Substitutions in a nanobody against a Stomatobaculum protein

A site that mixes leucines and a tyrosine with acidic side chains poses a chemical problem: a binder has to cover greasy surface without stripping water from charges it cannot pair. Here that site lay on the helices and loop residues of a transposon-transfer assisting family protein from Stomatobaculum. All structures and outcomes below were computed, and none was checked experimentally.

The target, possibly one domain of the protein: MVFTKDEKTLLILYGEKNRSGTLKNLFLMRGQLQTDEKALSALTDAVIRKLGGMTDAEFDGLNLLDAVRSSNAGT

The starting nanobody: QLQLVESGGGLVQAGGSMRLSCAASGTIGYYVVGWHRQAPGKQRELVARIVLTATDYDDSVKGRFTISRDNTKNTVYLQMNSLKVEDTAVYYCAARRLPSGGGGEAAYAYWGQGTQVTVSS

The two are predicted to dock like this:
């Protein structure tokens, strides 16, 4: 699964320890956007779709949340 | 408290170009930043918005206006080309934080003082 730079930034800003928590944060943020925020809505929807298409193990392998959360046990 | 200061407005002939600047008092890289305008007797309307590298434009300015950001200068720009008399307005820069998600506080909106753009025929 390939994420663009902007998509990685959203994962860092809204990420949690696991895939379902990250999806929950992104869904909550998505629901706060106004209807004219088309670019951010499309970007967020793309990240949600990519996360929905991966397994929990694939998500854990990204290591984005360990770096962000100062947890580094996997390295 | 984030402060925004617009500059670059003035008088320009129809068909001309102008670049507005919105200087921020602090780091704006993760803010949603928009240019809005208010013509006499009209409500304020969004013209262009930038978040990360994603942009939105009002249909009336697509292909003529470009919003951009320089994070090293904490400045957002609006390049306006092919200006029309109907683009005459006070232009305002506004910013808000991305929503926190997961039950965080609502994003705040910060507004500049505005800069007048007048397009003469």
């Amino acid at each position: 699964m390939v994420f663009t730079k902007d998509e990685k930034t959203l994962l860092i800003l809204y990420g949690e320890k696991n895939r379902s928590g990250t999806l929950k944060n992104l869904f909550l943020m998505r629901g706060q956007l106004q209807t004219d925020e088309k670019a951010l809505s499309a970007l967020t929807d793309a990240v949600i779709r990519k996360l929905g298409g991966m397994t929990d193990a694939e998500f854990d392998g990204l290591n984005l949340l360990d770096a962000v959360r100062s947890s580094n046990a996997g390295t | 408290q984030l402060q925004l200061v617009e500059s670059g407005g003035g008088l320009v002939q129809a068909g001309g170009s102008m670049r507005l600047s919105c200087a921020a008092s602090g780091t704006i890289g993760y803010y949603v930043v928009g240019w809005h305008r208010q013509a006499p007797g009209k409500q304020r309307e969004l013209v262009a918005r930038i978040v990360l590298t994603a942009t939105d434009y009002d249909d009336s300015v697509k292909g003529r206006f470009t919003i951009s950001r320089d994070n090293t200068k904490n400045t957002v720009y609006l390049q306006m080309n092919s200006l029309k008399v109907e683009d005459t307005a006070v232009y305002y820069c506004a910013a808000r934080r991305l929503p926190s998600g997961g039950g965080g506080e609502a994003a705040y909106a910060y507004w500049g003082q505005g800069t007048q753009v007048t397009v003469s025929s």

Numbering runs sequentially along each chain, with no antibody scheme. In each round a script made substitutions in the running best nanobody, and only improvements were carried forward.

Round 1 tried E105V in CDR3, where Glu105 had no stable target contact. The variant's predicted hold on the target was about unchanged. Val105 only grazed target Gln32, apparently too lightly to matter.

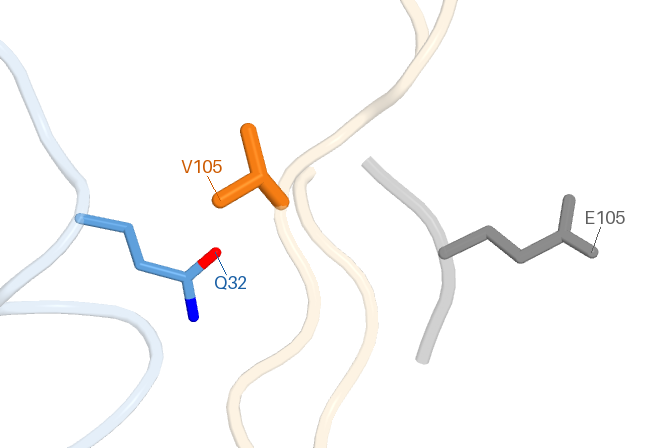
E105V near target Gln32, old binder overlaid on the new pose, with the old side chain gray, the new orange and target residues blue. Here and below, any dashes link polar atoms that lie close in one sampled model; some don't hold up in repeat predictions, and the text doesn't count them.

Round 2 tried P99R+S100G in CDR3. Pro99 lay against target Met29 and Gln32, with a backbone hydrogen bond to Tyr14, while Ser100 brushed target Tyr14 and Gln32. This variant was a stronger predicted binder and became the running best. Arg99 kept the bond and packed against target Leu13 and Tyr14, while Gly100 had no lasting contact. Binder Leu98 gained packing on target Leu13 and a backbone bond to Tyr14, and binder Ala54 lost its packing on target Ala39. The loop probably sat better, though this round could not separate the two substitutions.

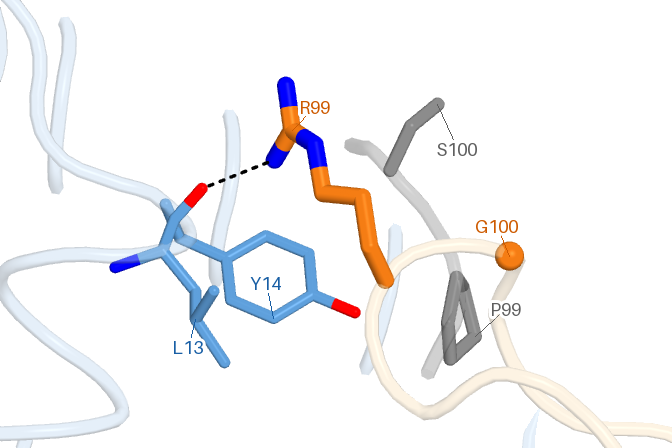
P99R+S100G with target Leu13 and Tyr14, old binder overlaid on the new pose.

Round 3 tried L52R in CDR2, where Leu52 rested against target Asp6 and Thr9. Predicted affinity fell sharply, and no reliable pose emerged. Despite the nearby acid, this spot probably suited a compact nonpolar side chain.

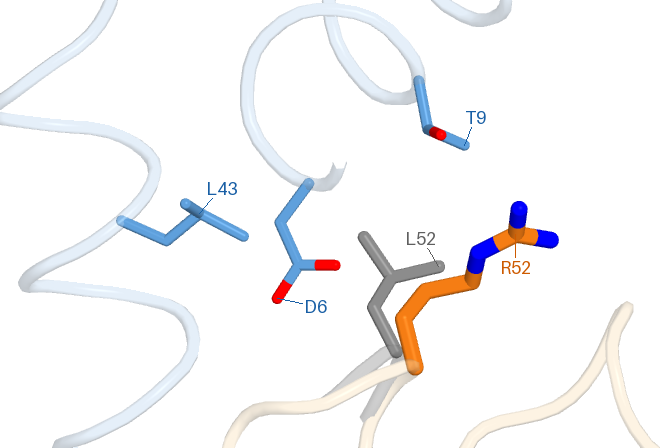
L52R on the earlier pose, with target Asp6, Thr9 and Leu43.

Round 4 tried T53K. Thr53 packed against target Asp6 and hydrogen bonded to it through both backbone and side chain. Incorporating lysine was predicted to reduce affinity greatly, leaving the pose uncertain. A flexible positive charge apparently could not replace a well-placed hydroxyl.

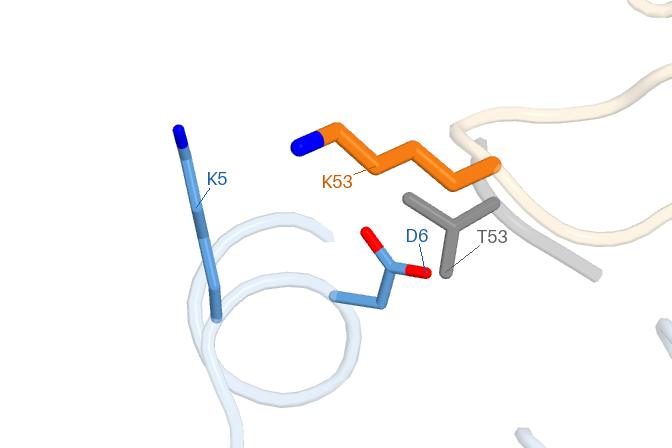
T53K with target Lys5 and Asp6.

Round 5 tried R99M, replacing the arginine against target Leu13 and Tyr14. Binding was computed to be on par with the running best, so arginine stayed. Met99 covered the same pair without the backbone bond, suggesting that a long side chain mattered more than charge.

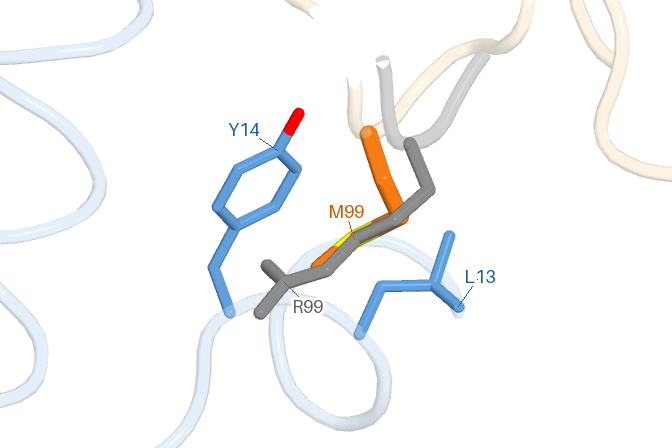
R99M with target Leu13 and Tyr14.

Round 6 tried V51L+G102T. Val51 sat against target Leu40, and Gly102 skimmed target Gln32, Leu33 and Glu37. The modelled hold was far weaker, with no dependable pose. Either larger side chain might have crowded the interface.

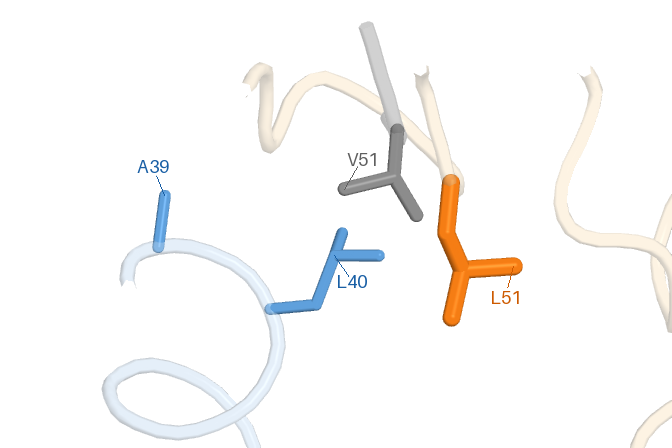
V51L with target Ala39 and Leu40.

Round 7 tried G101V, where Gly101 lightly touched target Tyr14, Met29 and Gln32. The variant was essentially no different from the running best in predicted binding and was set aside. Val101 packed against target Gln32, a contact that brought no evident benefit.

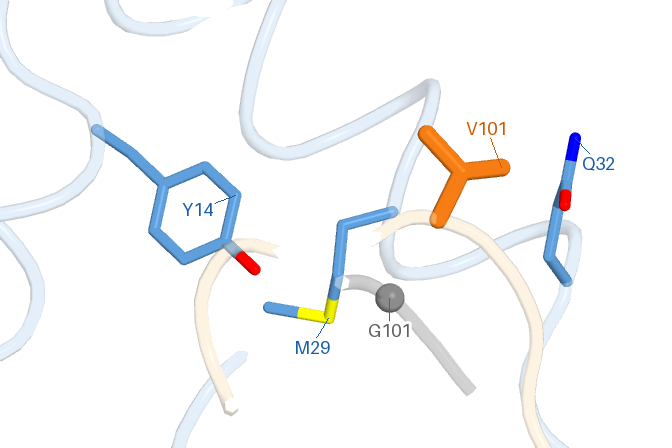
G101V with target Tyr14, Met29 and Gln32.

Round 8 tried D56T in CDR2. Asp56 lay against target Lys38 and Ala39, hydrogen bonding to the latter's backbone. With threonine, predicted affinity fell steeply and the binder could not be placed confidently. A carboxylate accepts hydrogen bonds well from backbone amides, a role threonine probably could not fill.

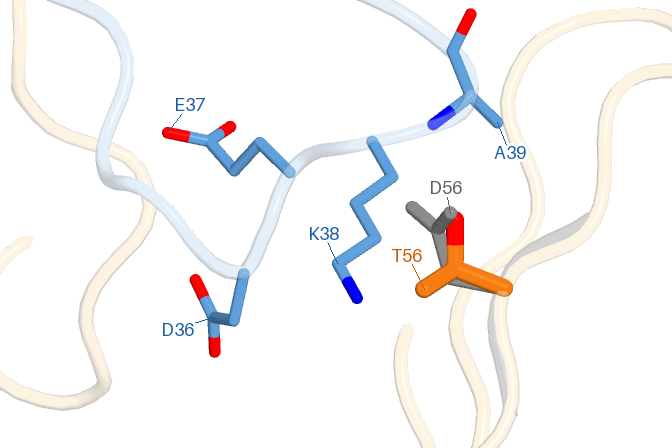
D56T on the earlier pose, with target Asp36 through Ala39.

Round 9 tried T53V at the threonine bonded to target Asp6. Incorporating valine was predicted to cut affinity heavily, and no trustworthy pose remained. Valine has nearly threonine's shape, which points to the missing hydroxyl as the cause.

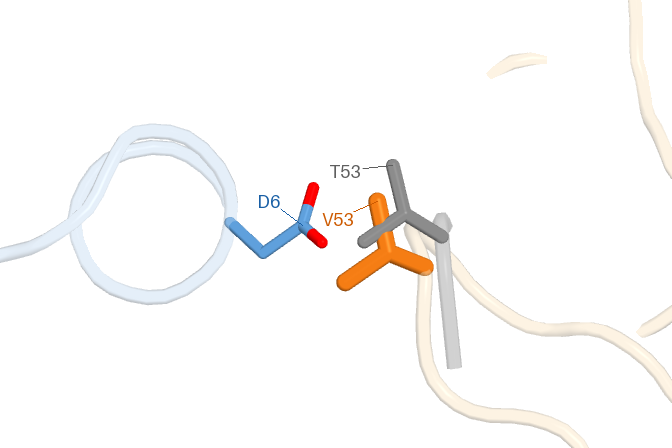
T53V with target Asp6.

Round 10 tried E105V on top of P99R+S100G, with Glu105 still lacking a stable contact. Computed binding was stronger, and this became the running best. Val105 packed against target Gln32 and made a backbone hydrogen bond to it, while binder Arg99 lost its backbone bond to target Tyr14. The substitution had been neutral in round 1, so its value apparently depended on the altered CDR3.

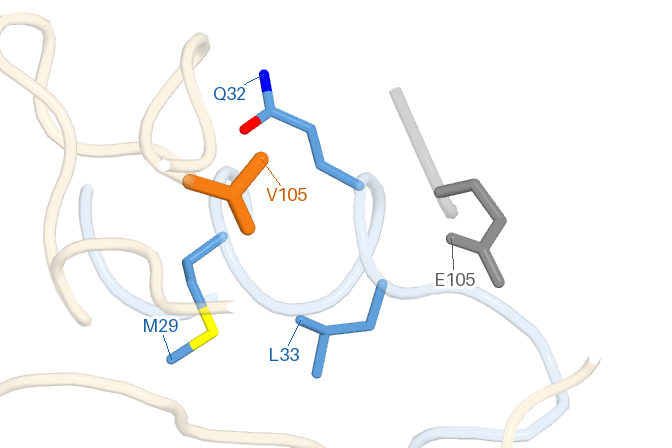
E105V with target Met29, Gln32 and Leu33, old binder overlaid on the new pose.

Round 11 tried L52K+R99N. Leu52 touched target Asp6 and Thr9, while Arg99 now bonded to the backbone of target Leu13 and leaned on Tyr14. The predicted hold was much weaker, with no settled pose. A charge at 52 echoed round 3, although the shorter Asn99 may also have hurt.

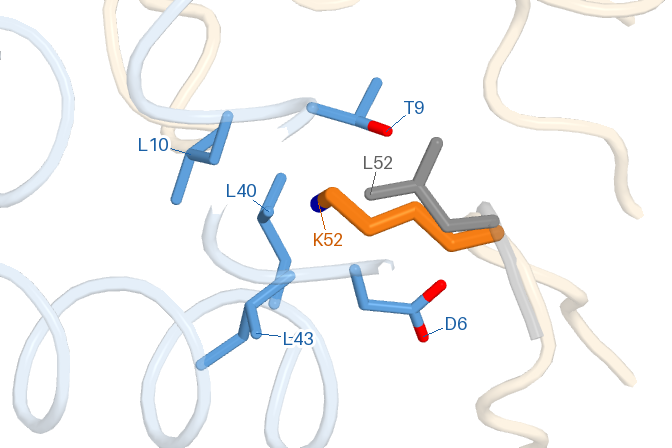
L52K on the earlier pose, with target Asp6, Thr9, Leu10, Leu40 and Leu43.

Round 12 tried L98F+G103D. Leu98 nestled among target Leu10, Leu13 and Leu40, with a backbone bond to Tyr14, and Gly103 grazed target Tyr14, Asn25, Leu28 and Met29. The variant was a far weaker predicted binder, without a reliable pose. An oversized ring or a charge beside mostly nonpolar surface could have been responsible.

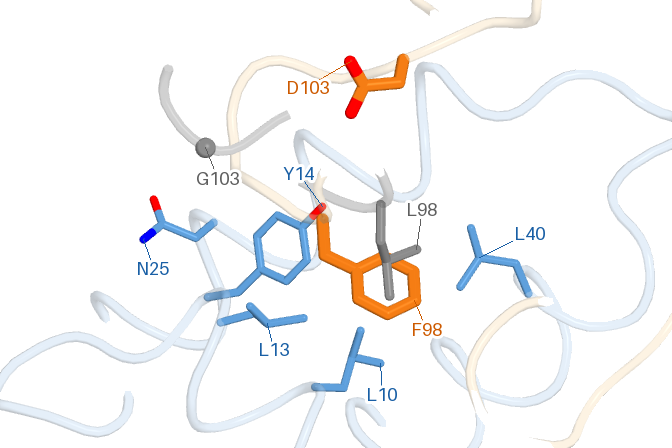
L98F+G103D with target Leu10, Leu13, Tyr14, Asn25 and Leu40.

Round 13 tried Y30D+V105L. Tyr30 in CDR1 covered target Thr9 and Leu13, and Val105 held target Gln32. Predicted affinity fell. Asp30 made no lasting contact and Leu105 only brushed target Gln32. Either loss could have outweighed the packing that binder Arg99 regained on target Leu13.

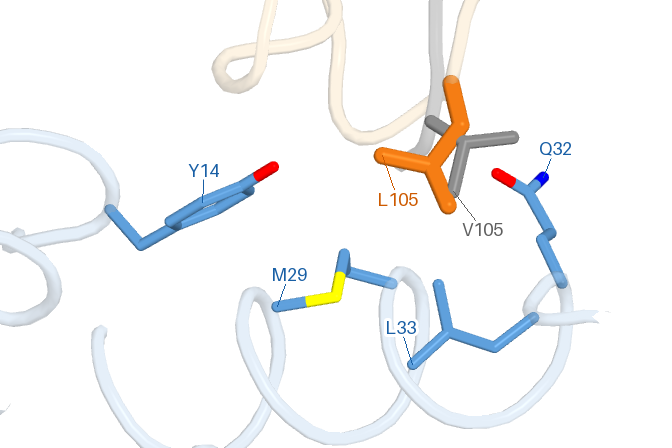
V105L with target Tyr14, Met29, Gln32 and Leu33.

Round 14 tried R99P, restoring proline where arginine touched target Leu13 and Tyr14. Incorporating it was predicted to reduce affinity greatly. Pro99 made a backbone bond to target Tyr14 and packed against Met29, Gln32 and Leu33. Binder Ala54 regained target Ala39, but binder Leu98 lost its backbone bond to target Tyr14. Rigid proline probably imposed a poorer loop shape, suggesting that its removal had mattered in round 2.

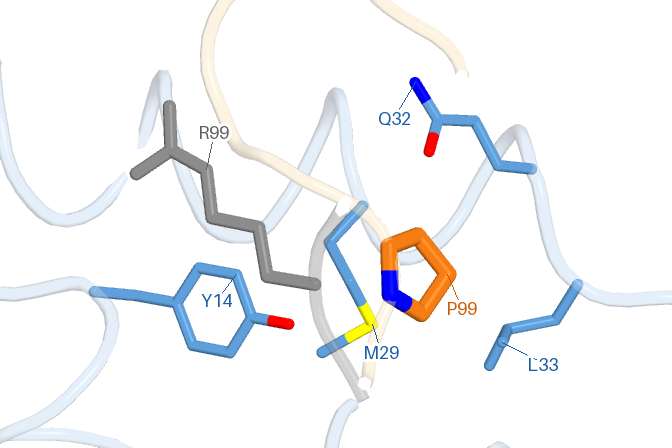
R99P with target Tyr14, Met29, Gln32 and Leu33, old binder overlaid on the new pose.

Round 15 tried D56T+R99P, changing the aspartate against target Lys38 and Ala39 and the arginine against target Leu13 and Tyr14. Computed binding was far weaker than that of the running best, with no credible pose. Each substitution had hurt alone, and neither appeared to rescue the other.

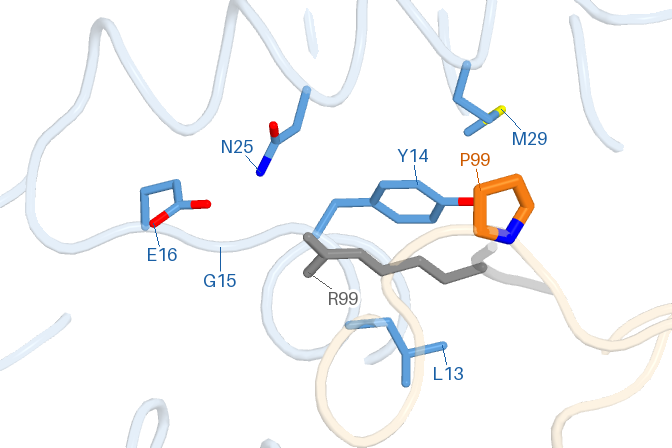
R99P on the earlier pose, with target residues including Leu13, Tyr14 and Met29.

Round 16 tried D56L+G103P. Asp56 bonded to the backbone of target Ala39, and Gly103 skimmed the target around Tyr14 and Met29. The modelled hold was far weaker and the pose unresolved. Leucine's side chain cannot hydrogen bond, which fit round 8, though proline might also have distorted CDR3.

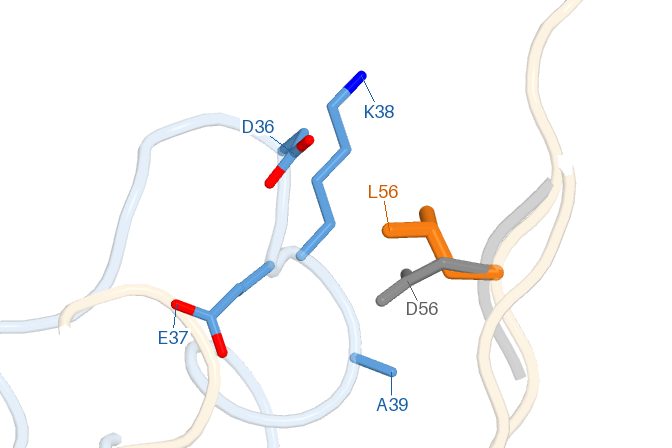
D56L on the earlier pose, with target Asp36 through Ala39.

Round 17 tried A54G in CDR2, where Ala54 only grazed target Asp6 and Ala39. The variant was a stronger predicted binder and became the running best. Gly54 grazed the same residues, but the pose shifted. Binder Asp56 traded packing on target Ala39 for Glu37, and binder Val105 stopped packing against target Gln32. Glycine may have let the loop relax, but the contacts alone did not explain the gain.

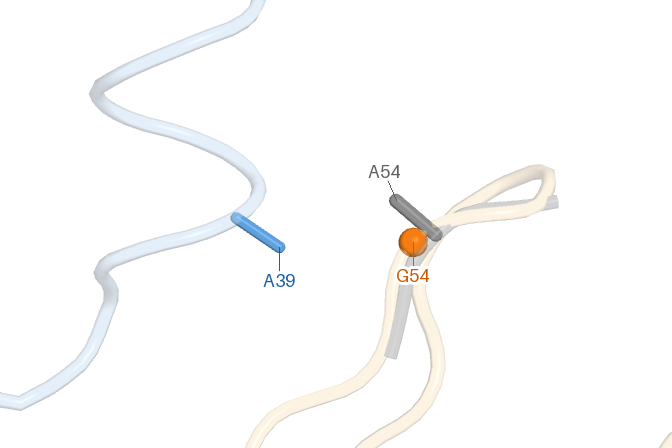
A54G with target Ala39.

Round 18 tried R96M in CDR3, where Arg96 formed a salt bridge with target Glu37. With methionine, predicted affinity fell sharply. Met96 found no stable contact, suggesting that this arginine was needed for its charge.

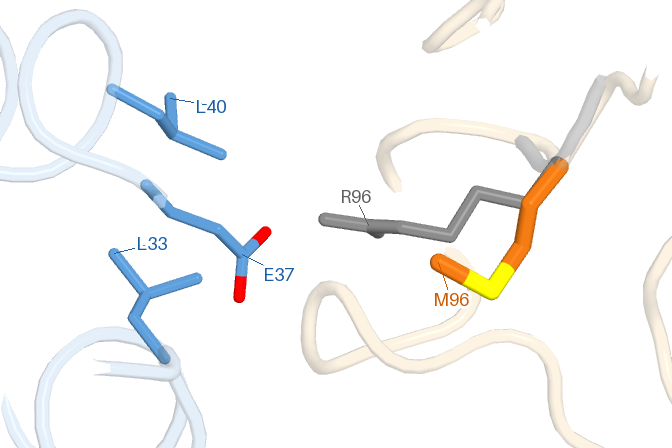
R96M with target Leu33, Glu37 and Leu40.

The best design overall came from round 17, carried A54G+P99R+S100G+E105V, and was predicted to bind far better than the start, with a confidently modelled interface.

Its sequence: QLQLVESGGGLVQAGGSMRLSCAASGTIGYYVVGWHRQAPGKQRELVARIVLTGTDYDDSVKGRFTISRDNTKNTVYLQMNSLKVEDTAVYYCAARRLRGGGGGVAAYAYWGQGTQVTVSS

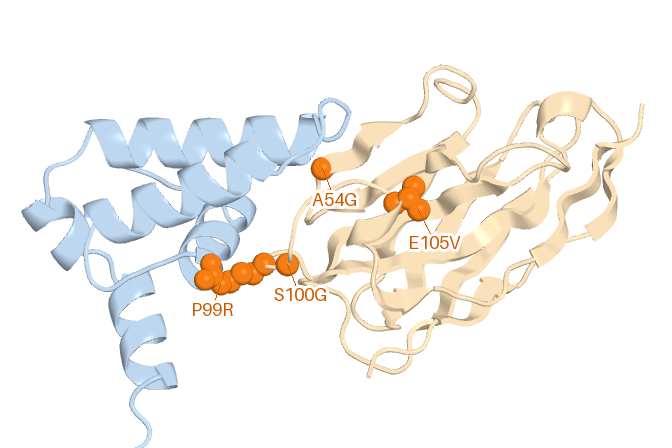
The final complex, target pale blue and binder pale orange, with side chains that differ from the start as orange spheres.

The predictions favored specific polar partners for the target's acids and backbone: the hydroxyl of binder Thr53 on target Asp6, the charge of binder Arg96 on target Glu37, and the carboxylate of binder Asp56 on the backbone of target Lys38 and Ala39. Binder Arg49 also paired with target Asp36, but was never varied.

For packing, they favored keeping binder Tyr30, Val51, Leu52 and Leu98 over target Thr9, Leu13 and Leu40, with a long side chain at binder position 99, arginine or methionine, against target Tyr14. In the binder's loops, glycine helped at 54, and valine helped at 105 only after CDR3 had changed.

They disfavored proline at 99, positive charge at 52, and every tested replacement of Thr53, Asp56 or Arg96. Extra bulk at binder positions 51, 98, 102, 103 or 105 and aspartate at 30 also looked risky, though that evidence came only from paired substitutions.